# Binder recognition of a Uma2 family endonuclease

The target is a Uma2 family endonuclease from Micromonosporaceae, possibly a single domain of the protein.

Target sequence: MVALEEECPDDYDVTQAVEVRINRTRSFIPDVLVTTSTAAAREPSRYEAHEVVLAVEIVSPSTRSIDRVLKPTLYAQAGIPFYWRIEVEDDGLVVHTYKIDAVNEVYLETGRWTKFVDTGEPFPVNLSVDRITPRRR

Starting minibinder: GHQVKAYSDGEPSEYLRKKIEERLPIMEKEAEKLGVNLIYMVLFDDENPPEVYFILKDGENPVKVNKMVVEKQ

Co-folded model of the target and the binder:
Amino acid sequence: MVALEEECPDDYDVTQAVEVRINRTRSFIPDVLVTTSTAAAREPSRYEAHEVVLAVEIVSPSTRSIDRVLKPTLYAQAGIPFYWRIEVEDDGLVVHTYKIDAVNEVYLETGRWTKFVDTGEPFPVNLSVDRITPRRR
Amino acid sequence: GHQVKAYSDGEPSEYLRKKIEERLPIMEKEAEKLGVNLIYMVLFDDENPPEVYFILKDGENPVKVNKMVVEKQ
Repeated sequence: MVALEEECPDDYDVTQAVEVRINRTRSFIPDVLVTTSTAAAREPSRYEAHEVVLAVEIVSPSTRSIDRVLKPTLYAQAGIPFYWRIEVEDDGLVVHTYKIDAVNEVYLETGRWTKFVDTGEPFPVNLSVDRITPRRR
Repeated sequence: GHQVKAYSDGEPSEYLRKKIEERLPIMEKEAEKLGVNLIYMVLFDDENPPEVYFILKDGENPVKVNKMVVEKQ
């Protein structure tokens, strides 16, 4: 179970393994998505980028630097308001939280979290970092 | 000389390489002005024209992106 889903208010929906159409030519499958409940109620097989509130990606020290830039660049270009990067290390997880700079269409880091993600965006979250990813406990 | 890190998920055509080479000096000047690094990514699709993203980044953080869509040859 994704611990983020447990804190998610009714206005939003948390899901995994669902494709997001980033632009006319590209789609990706974020590790975790947060969408509006209205969008999720349509039961889509693929979300449009404007329906996505938060995209979450899990990376490791072996992830190449270009691969760390690719998806967040395209998510920001598509206008997805929030992005989290979860760094998987031998000693645990680090969560980097980002908010879009709509003018420059890039992400600005809003926090770096090693124990708890404590943020009000996209909604109030106080979540133990070690409970976030379903791939690693 | 300067080296711009490049990434591609396919093999660029001669035409695409030429278009990239035409844009690259402009992007390099902008990166120098901002004191940041420049990379670019070429992304191919089976059904649509390739896209090129010129990314100005400060460390690991992109600060500006210029997108170029190149029509089919």

All structures and changes in binding described here are computed predictions rather than measurements.

## The binder's strands and the target's helical face

Round 1 makes two replacements in the binder, Met41→Ile and Pro62→Val, and their predicted effect on binding is unfavorable. In the starting design, the first incumbent, Met41 lies on the second strand against the target's helical residues Ile66, Leu70 and Thr73. Pro62, on the fourth strand, only grazes the target's Thr73, Val106 and Tyr107. The variant cannot be placed reliably on the target. Both new side chains branch at the β-carbon, close to the backbone, which may fit poorly, but their effects cannot be separated.

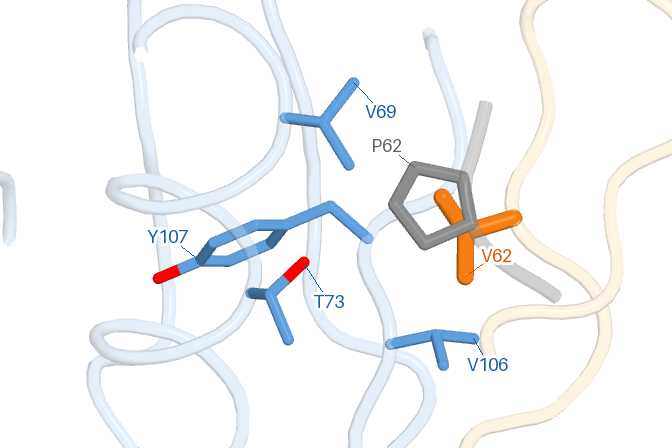
Pro62→Val near the target's Val69, Thr73, Val106 and Tyr107, with the old side chain gray, the new one orange and target residues blue. These views use one predicted model apiece and draw its polar contacts as dashes; the text follows the consensus of the predictions, so the two can differ.

Round 2 combines Ser8→Pro with Leu43→Ile, and the computed outcome against the incumbent is a loss. The binder's Ser8 is a loop residue without a lasting target contact. Its Leu43, on the second strand, rests against the target's Arg26, Leu70 and Leu74 and makes a backbone hydrogen bond to Arg26. No dependable binding geometry emerges. Proline may constrain the loop, or isoleucine may have the wrong shape for leucine's place.

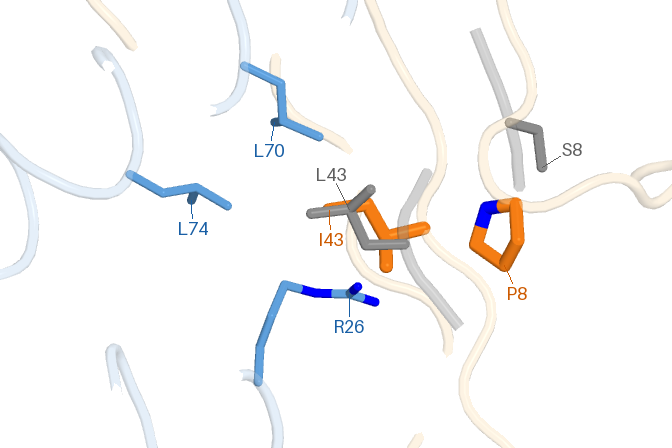
Ser8→Pro and Leu43→Ile, shown with the target's Arg26, Leu70 and Leu74.

Round 3 pairs Leu43→Ile with Val65→Phe, and modelled binding is impaired. The binder's Val65, on the fourth strand, sits against the target's Thr73 and Gln77, where a phenyl ring could be too bulky. The variant's placement is uncertain. Suspicion falls on Ile43, shared with the previous round, although neither round isolates it.

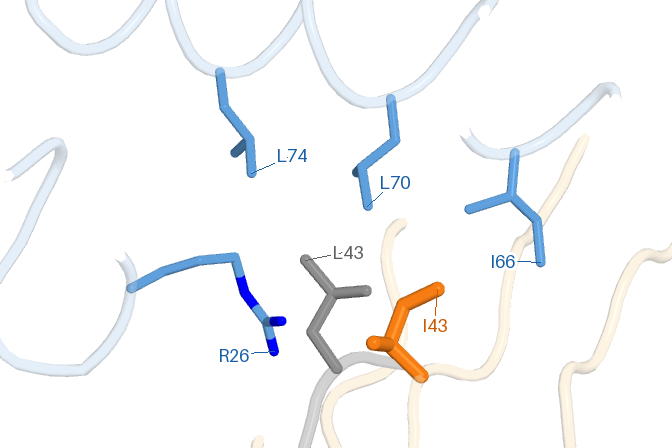
Leu43→Ile beside the target's Arg26, Ile66, Leu70 and Leu74.

In round 4, Phe44→Tyr and Tyr53→Thr together have an unfavorable predicted effect. The binder's loop residue Phe44 makes a backbone hydrogen bond to the target's Arg26, which tyrosine could in principle preserve. Its Tyr53, on the third strand, covers the target's Leu74. The variant has no trustworthy bound structure, but the much shorter threonine would plausibly give up that nonpolar cover.

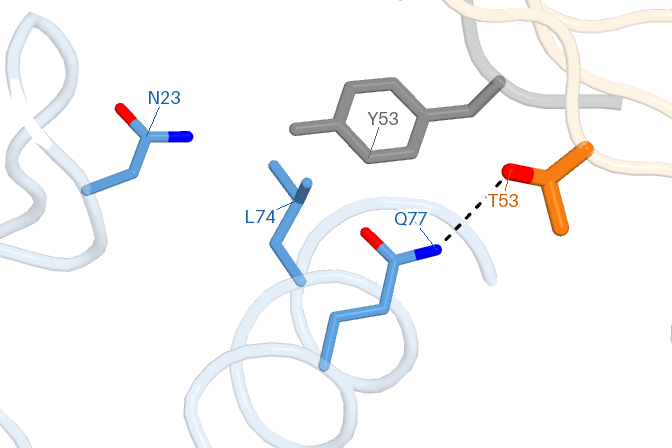
Tyr53→Thr with the target's Asn23, Leu74 and Gln77.

## The outer strands and the site beside Arg26

Round 5 tests Val63→Tyr alone, and the computed result is a loss. The binder's Val63, on the fourth strand, just brushes the target's Asn104 and Val106. With tyrosine there, the complex is no longer well defined. Such faint contacts do not explain the loss, though valine's preference for β-strands may matter to the binder's own structure.

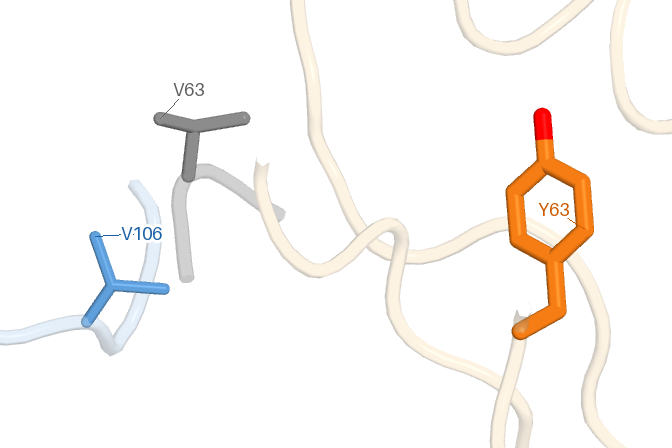
Val63→Tyr near the target's Val106, with the variant laid onto the earlier design's pose.

With Lys5→Arg in round 6, predicted binding is essentially unchanged, and the incumbent stays. Neither side chain at this position on the binder's first strand holds a steady target contact, and the positive charge is conserved. The backbone hydrogen bond from the binder's Phe44 to the target's Arg26 disappears without evident cost.

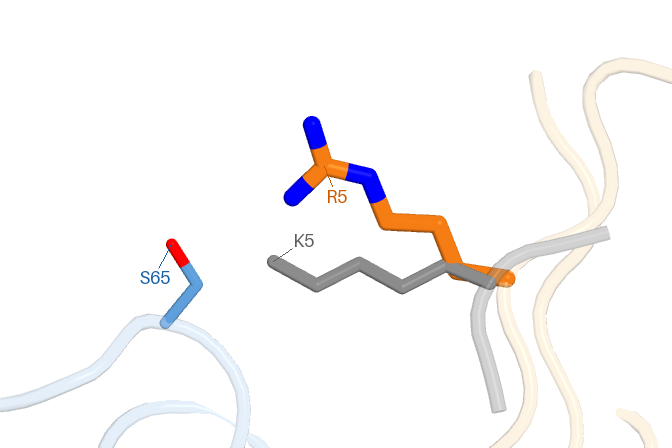
Lys5→Arg shown with the target's Ser65.

Round 7 introduces Leu43→Glu, whose expected effect on binding is unfavorable. Glutamate might seem a natural partner for the target's Arg26, but the leucine it replaces also lies against the target's Leu70 and Leu74. No convincing complex forms in the prediction. The likely reason is that a carboxylate is costly to strip of water and cannot replace hydrocarbon packing.

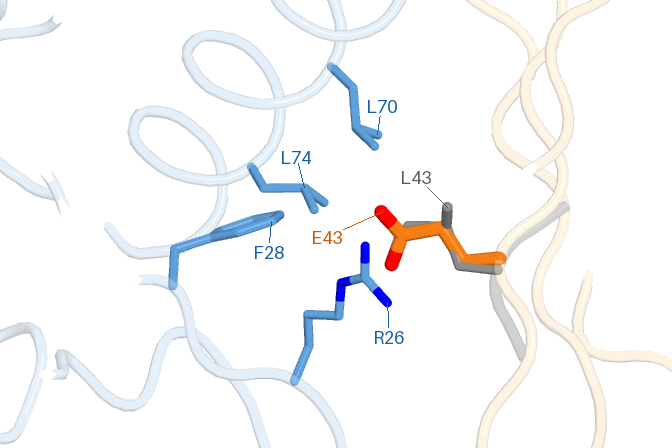
Leu43→Glu among the target's Arg26, Phe28, Leu70 and Leu74.

## Around the target's Val69 and the neighboring loops

Round 8 combines Ile39→Phe with Ile55→Val, and the computed outcome is a gain. On the binder's second strand, Ile39 scarcely reaches the target's Val69, whereas Phe39 lies against both Ile66 and Val69. On the third strand, Ile55 presses on the target's Thr73, while the smaller Val55 only skims Val69 and Thr73. Elsewhere, the binder's Asp9 gains a salt bridge to the target's Arg26, and its Glu60 comes to rest on the target's Arg68. Broader coverage of the nonpolar helix surface is a reasonable explanation, but the credit belongs to the pair. Both replacements carry forward in the new incumbent.

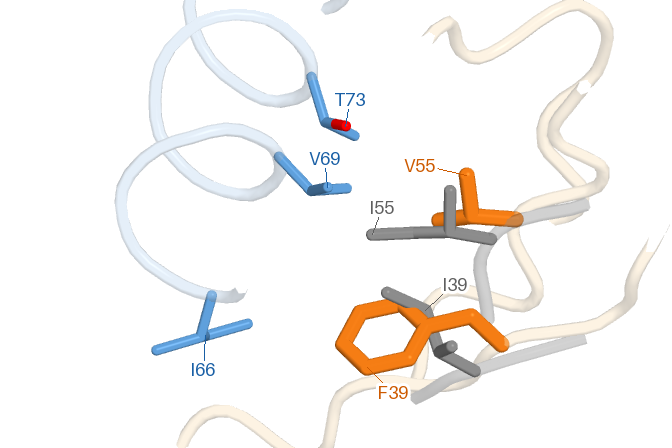
Ile39→Phe and Ile55→Val facing the target's Ile66, Val69 and Thr73.

In round 9, Pro62→Ile leaves modelled binding impaired. The incumbent's proline lightly touches the target's Val69, Thr73, Val106 and Tyr107, and the isoleucine variant finds no reliable placement. Added hydrophobicity alone is evidently insufficient. Like the valine of round 1, isoleucine is β-branched, and that shape may suit this position poorly.

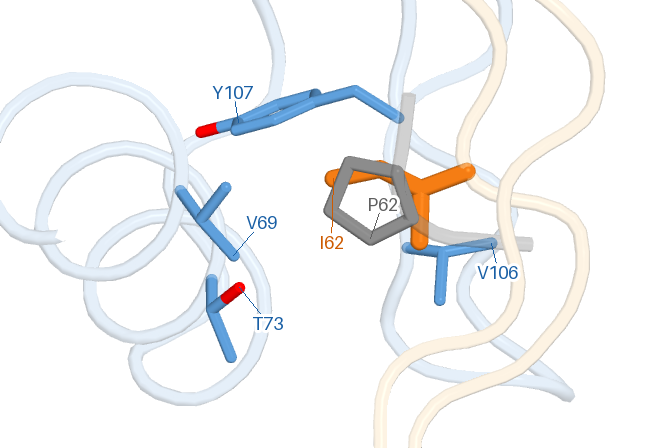
Pro62→Ile near the target's Val69, Thr73, Val106 and Tyr107.

Round 10 brings Phe44→Glu and Glu47→Tyr, with a strongly unfavorable predicted effect. Both are binder loop positions: Phe44 makes the backbone hydrogen bond to the target's Arg26, and Glu47 has no persistent target contact. The variant's bound arrangement is unresolved, and the earlier contacts do not account for so large a drop. Exchanging the aromatic and acidic groups might reshape the loop.

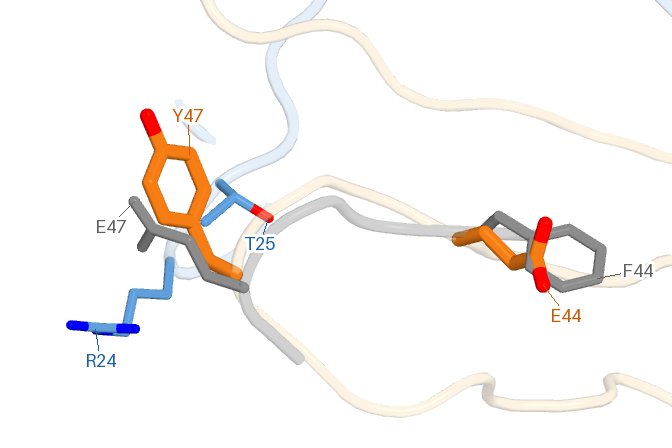
Phe44→Glu and Glu47→Tyr near the target's Arg24 and Thr25, with the variant laid onto the earlier design's pose.

Round 11 joins Phe39→Tyr to Phe44→Tyr, and the computed outcome is a large loss. Each replacement adds only a hydroxyl, yet the binder no longer docks with any certainty. At binder position 39, that polar group could meet the target's Ile66 and Val69, whose side chains offer no hydrogen-bond partner. However, Tyr44 also appears in the loss of round 4, so either replacement could be responsible.

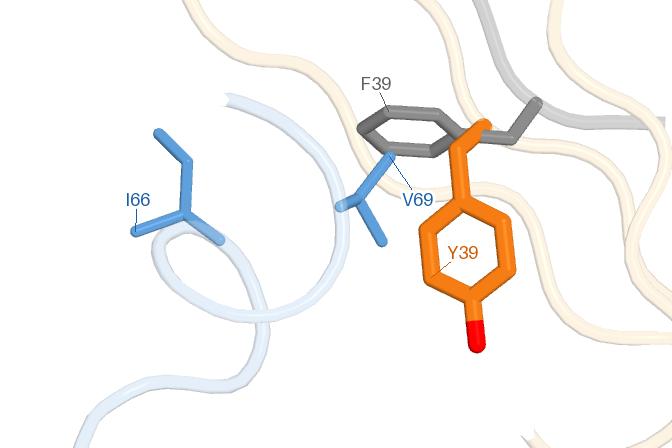
Phe39→Tyr beside the target's Ile66 and Val69.

With Met41→Val and Leu43→Ile in round 12, predicted binding is severely impaired. The incumbent's Met41 contacts the target's Leu70 and Thr73, and its Leu43 contacts Arg26, Leu70 and Leu74. The variant yields no credible complex. Both replacements move bulk toward the backbone, and valine also shortens the reach, so the pair may leave the target's Leu70 poorly covered.

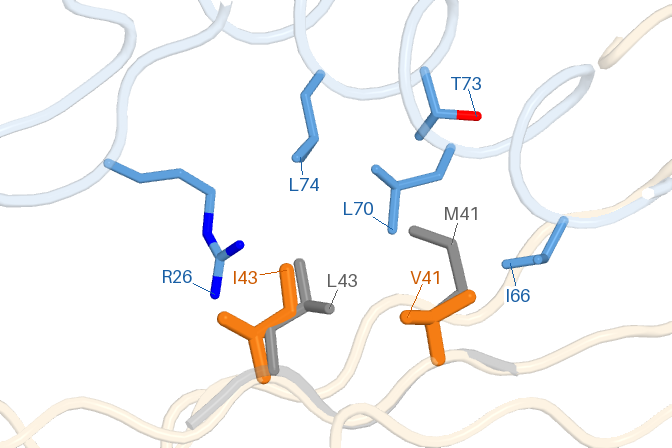
Met41→Val and Leu43→Ile with the target's Arg26, Ile66, Leu70, Thr73 and Leu74, the variant laid onto the earlier design's pose.

## The target's Tyr107 strand and the adjoining helix

Round 13 tests Pro62→Phe, and the predicted effect is strongly favorable. Where proline makes only glancing contacts, the binder's Phe62 settles against the target's Val69, Pro72, Val106 and Tyr107 and forms a backbone-to-backbone hydrogen bond with Tyr107. The binder's Met41 and Val55 now also bear on the target's Val69. Its Glu60 gives up packing and a salt bridge with the target's Arg68, and takes over from the binder's Asn61 as hydrogen-bond partner to the target's Tyr98.

Proline lacks a backbone NH, so replacing it can allow strand pairing. Valine and isoleucine would supply that NH too, which suggests that the ring's ability to span the target's helix and strand is also needed. Phe62 joins the incumbent.

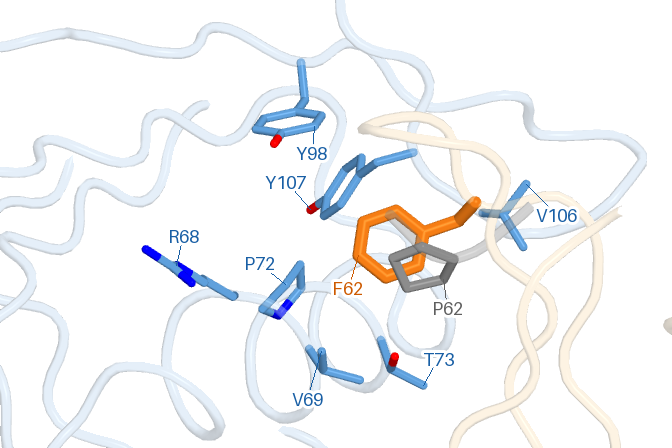
Pro62→Phe among the target's Arg68, Val69, Pro72, Thr73, Tyr98, Val106 and Tyr107.

For Val63→Phe in round 14, the computed outcome is a loss. The binder's Val63 grazes the target's Val106, and phenylalanine adds only a faint touch on Asn104, while the binder's Asn61 loses its packing against the target's Leu108. As with tyrosine in round 5, a ring here appears to find little to cover and may disturb the strand.

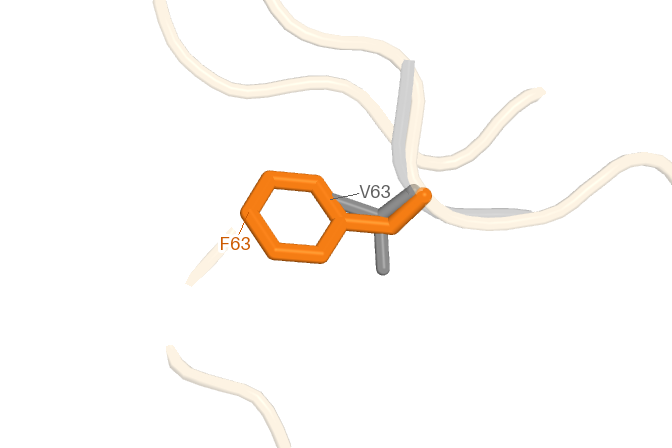
Val63→Phe, with no target residue close enough to be drawn.

With Met41→Leu in round 15, modelled binding is improved, and this variant becomes the incumbent. Both side chains lie against the target's Val69, Leu70 and Thr73, so the contacts alone do not explain the gain. Leucine is less flexible than methionine and may pay less to adopt its bound shape. Unlike the isoleucine and valine tried here in pairs, it leaves the β-carbon unbranched.

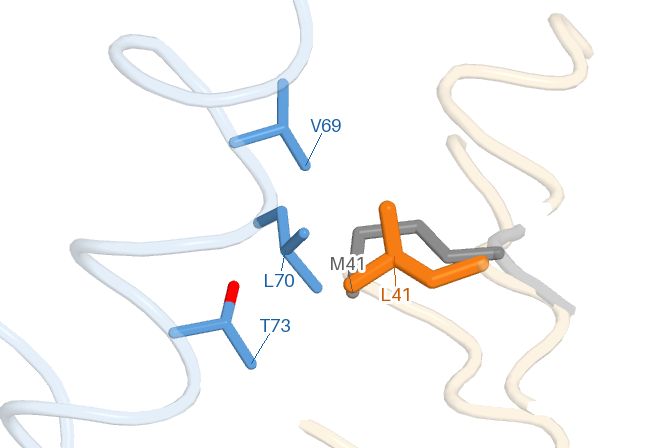
Met41→Leu against the target's Val69, Leu70 and Thr73.

Round 16 reverses a charge with Glu60→Arg, and the expected effect is unfavorable. In a binder loop, Glu60 forms a salt bridge with the target's Arg85, hydrogen-bonds to Tyr98 and rests against His96 and Glu109, despite sharing the latter's charge. Arginine turns that repulsion into a salt bridge with Glu109 but loses the other three partners. The binder's Leu41 also slips off the target's Val69. The new ion pair apparently cannot repay the lost network.

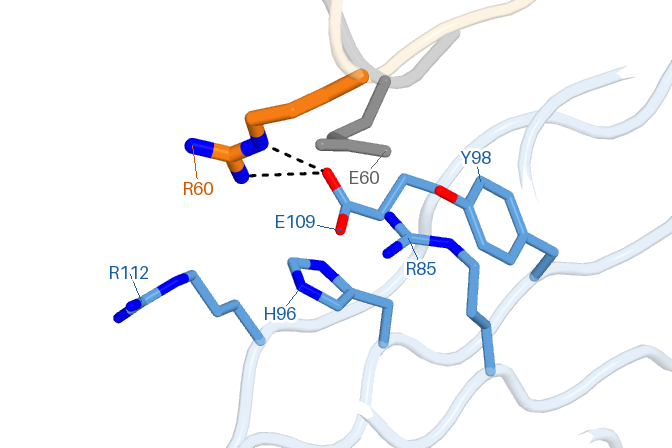
Glu60→Arg with the target's Arg85, His96, Tyr98, Glu109 and Arg112.

## The assembled interface

The best design is the incumbent from round 15, carrying Ile39→Phe, Met41→Leu, Ile55→Val and Pro62→Phe. Its predicted binding is far better than that of the start, and its interface is modelled with confidence.

Final sequence: GHQVKAYSDGEPSEYLRKKIEERLPIMEKEAEKLGVNLFYLVLFDDENPPEVYFVLKDGENFVKVNKMVVEKQ

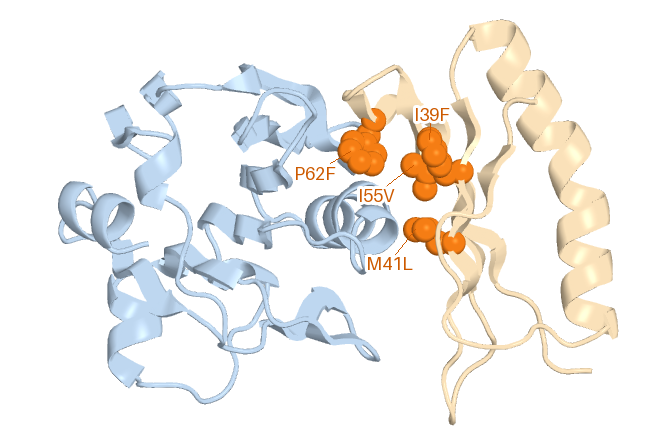
The final complex, with the target pale blue, the binder pale orange and the side chains that differ from the start as orange spheres.

The predictions favor a well-fitted nonpolar cover for the target's helix from Ile66 to Leu74. The binder's Leu41 and Leu43 form its center, supported by Tyr7, Phe39, Tyr53, Val55 and Val65. Binder position 62 favors an aromatic ring that reaches the target's Pro72, Val106 and Tyr107, with a backbone able to pair with Tyr107.

Around this cover, the predictions favor keeping an acid at binder position 60 for the target's Arg85 and Tyr98. The modelled interface also includes the binder's Asp9 and the backbone of its Phe44, both engaging the target's Arg26, although their individual worth is not established.

They argue against glutamate at binder position 43, arginine at 60, isoleucine at 62 and aromatic rings at 63. Losses seen only in pairs also counsel caution with β-branched residues at 41 and 43, tyrosine at 39, replacement of Phe44, a short side chain at 53 and a bulky one at 65.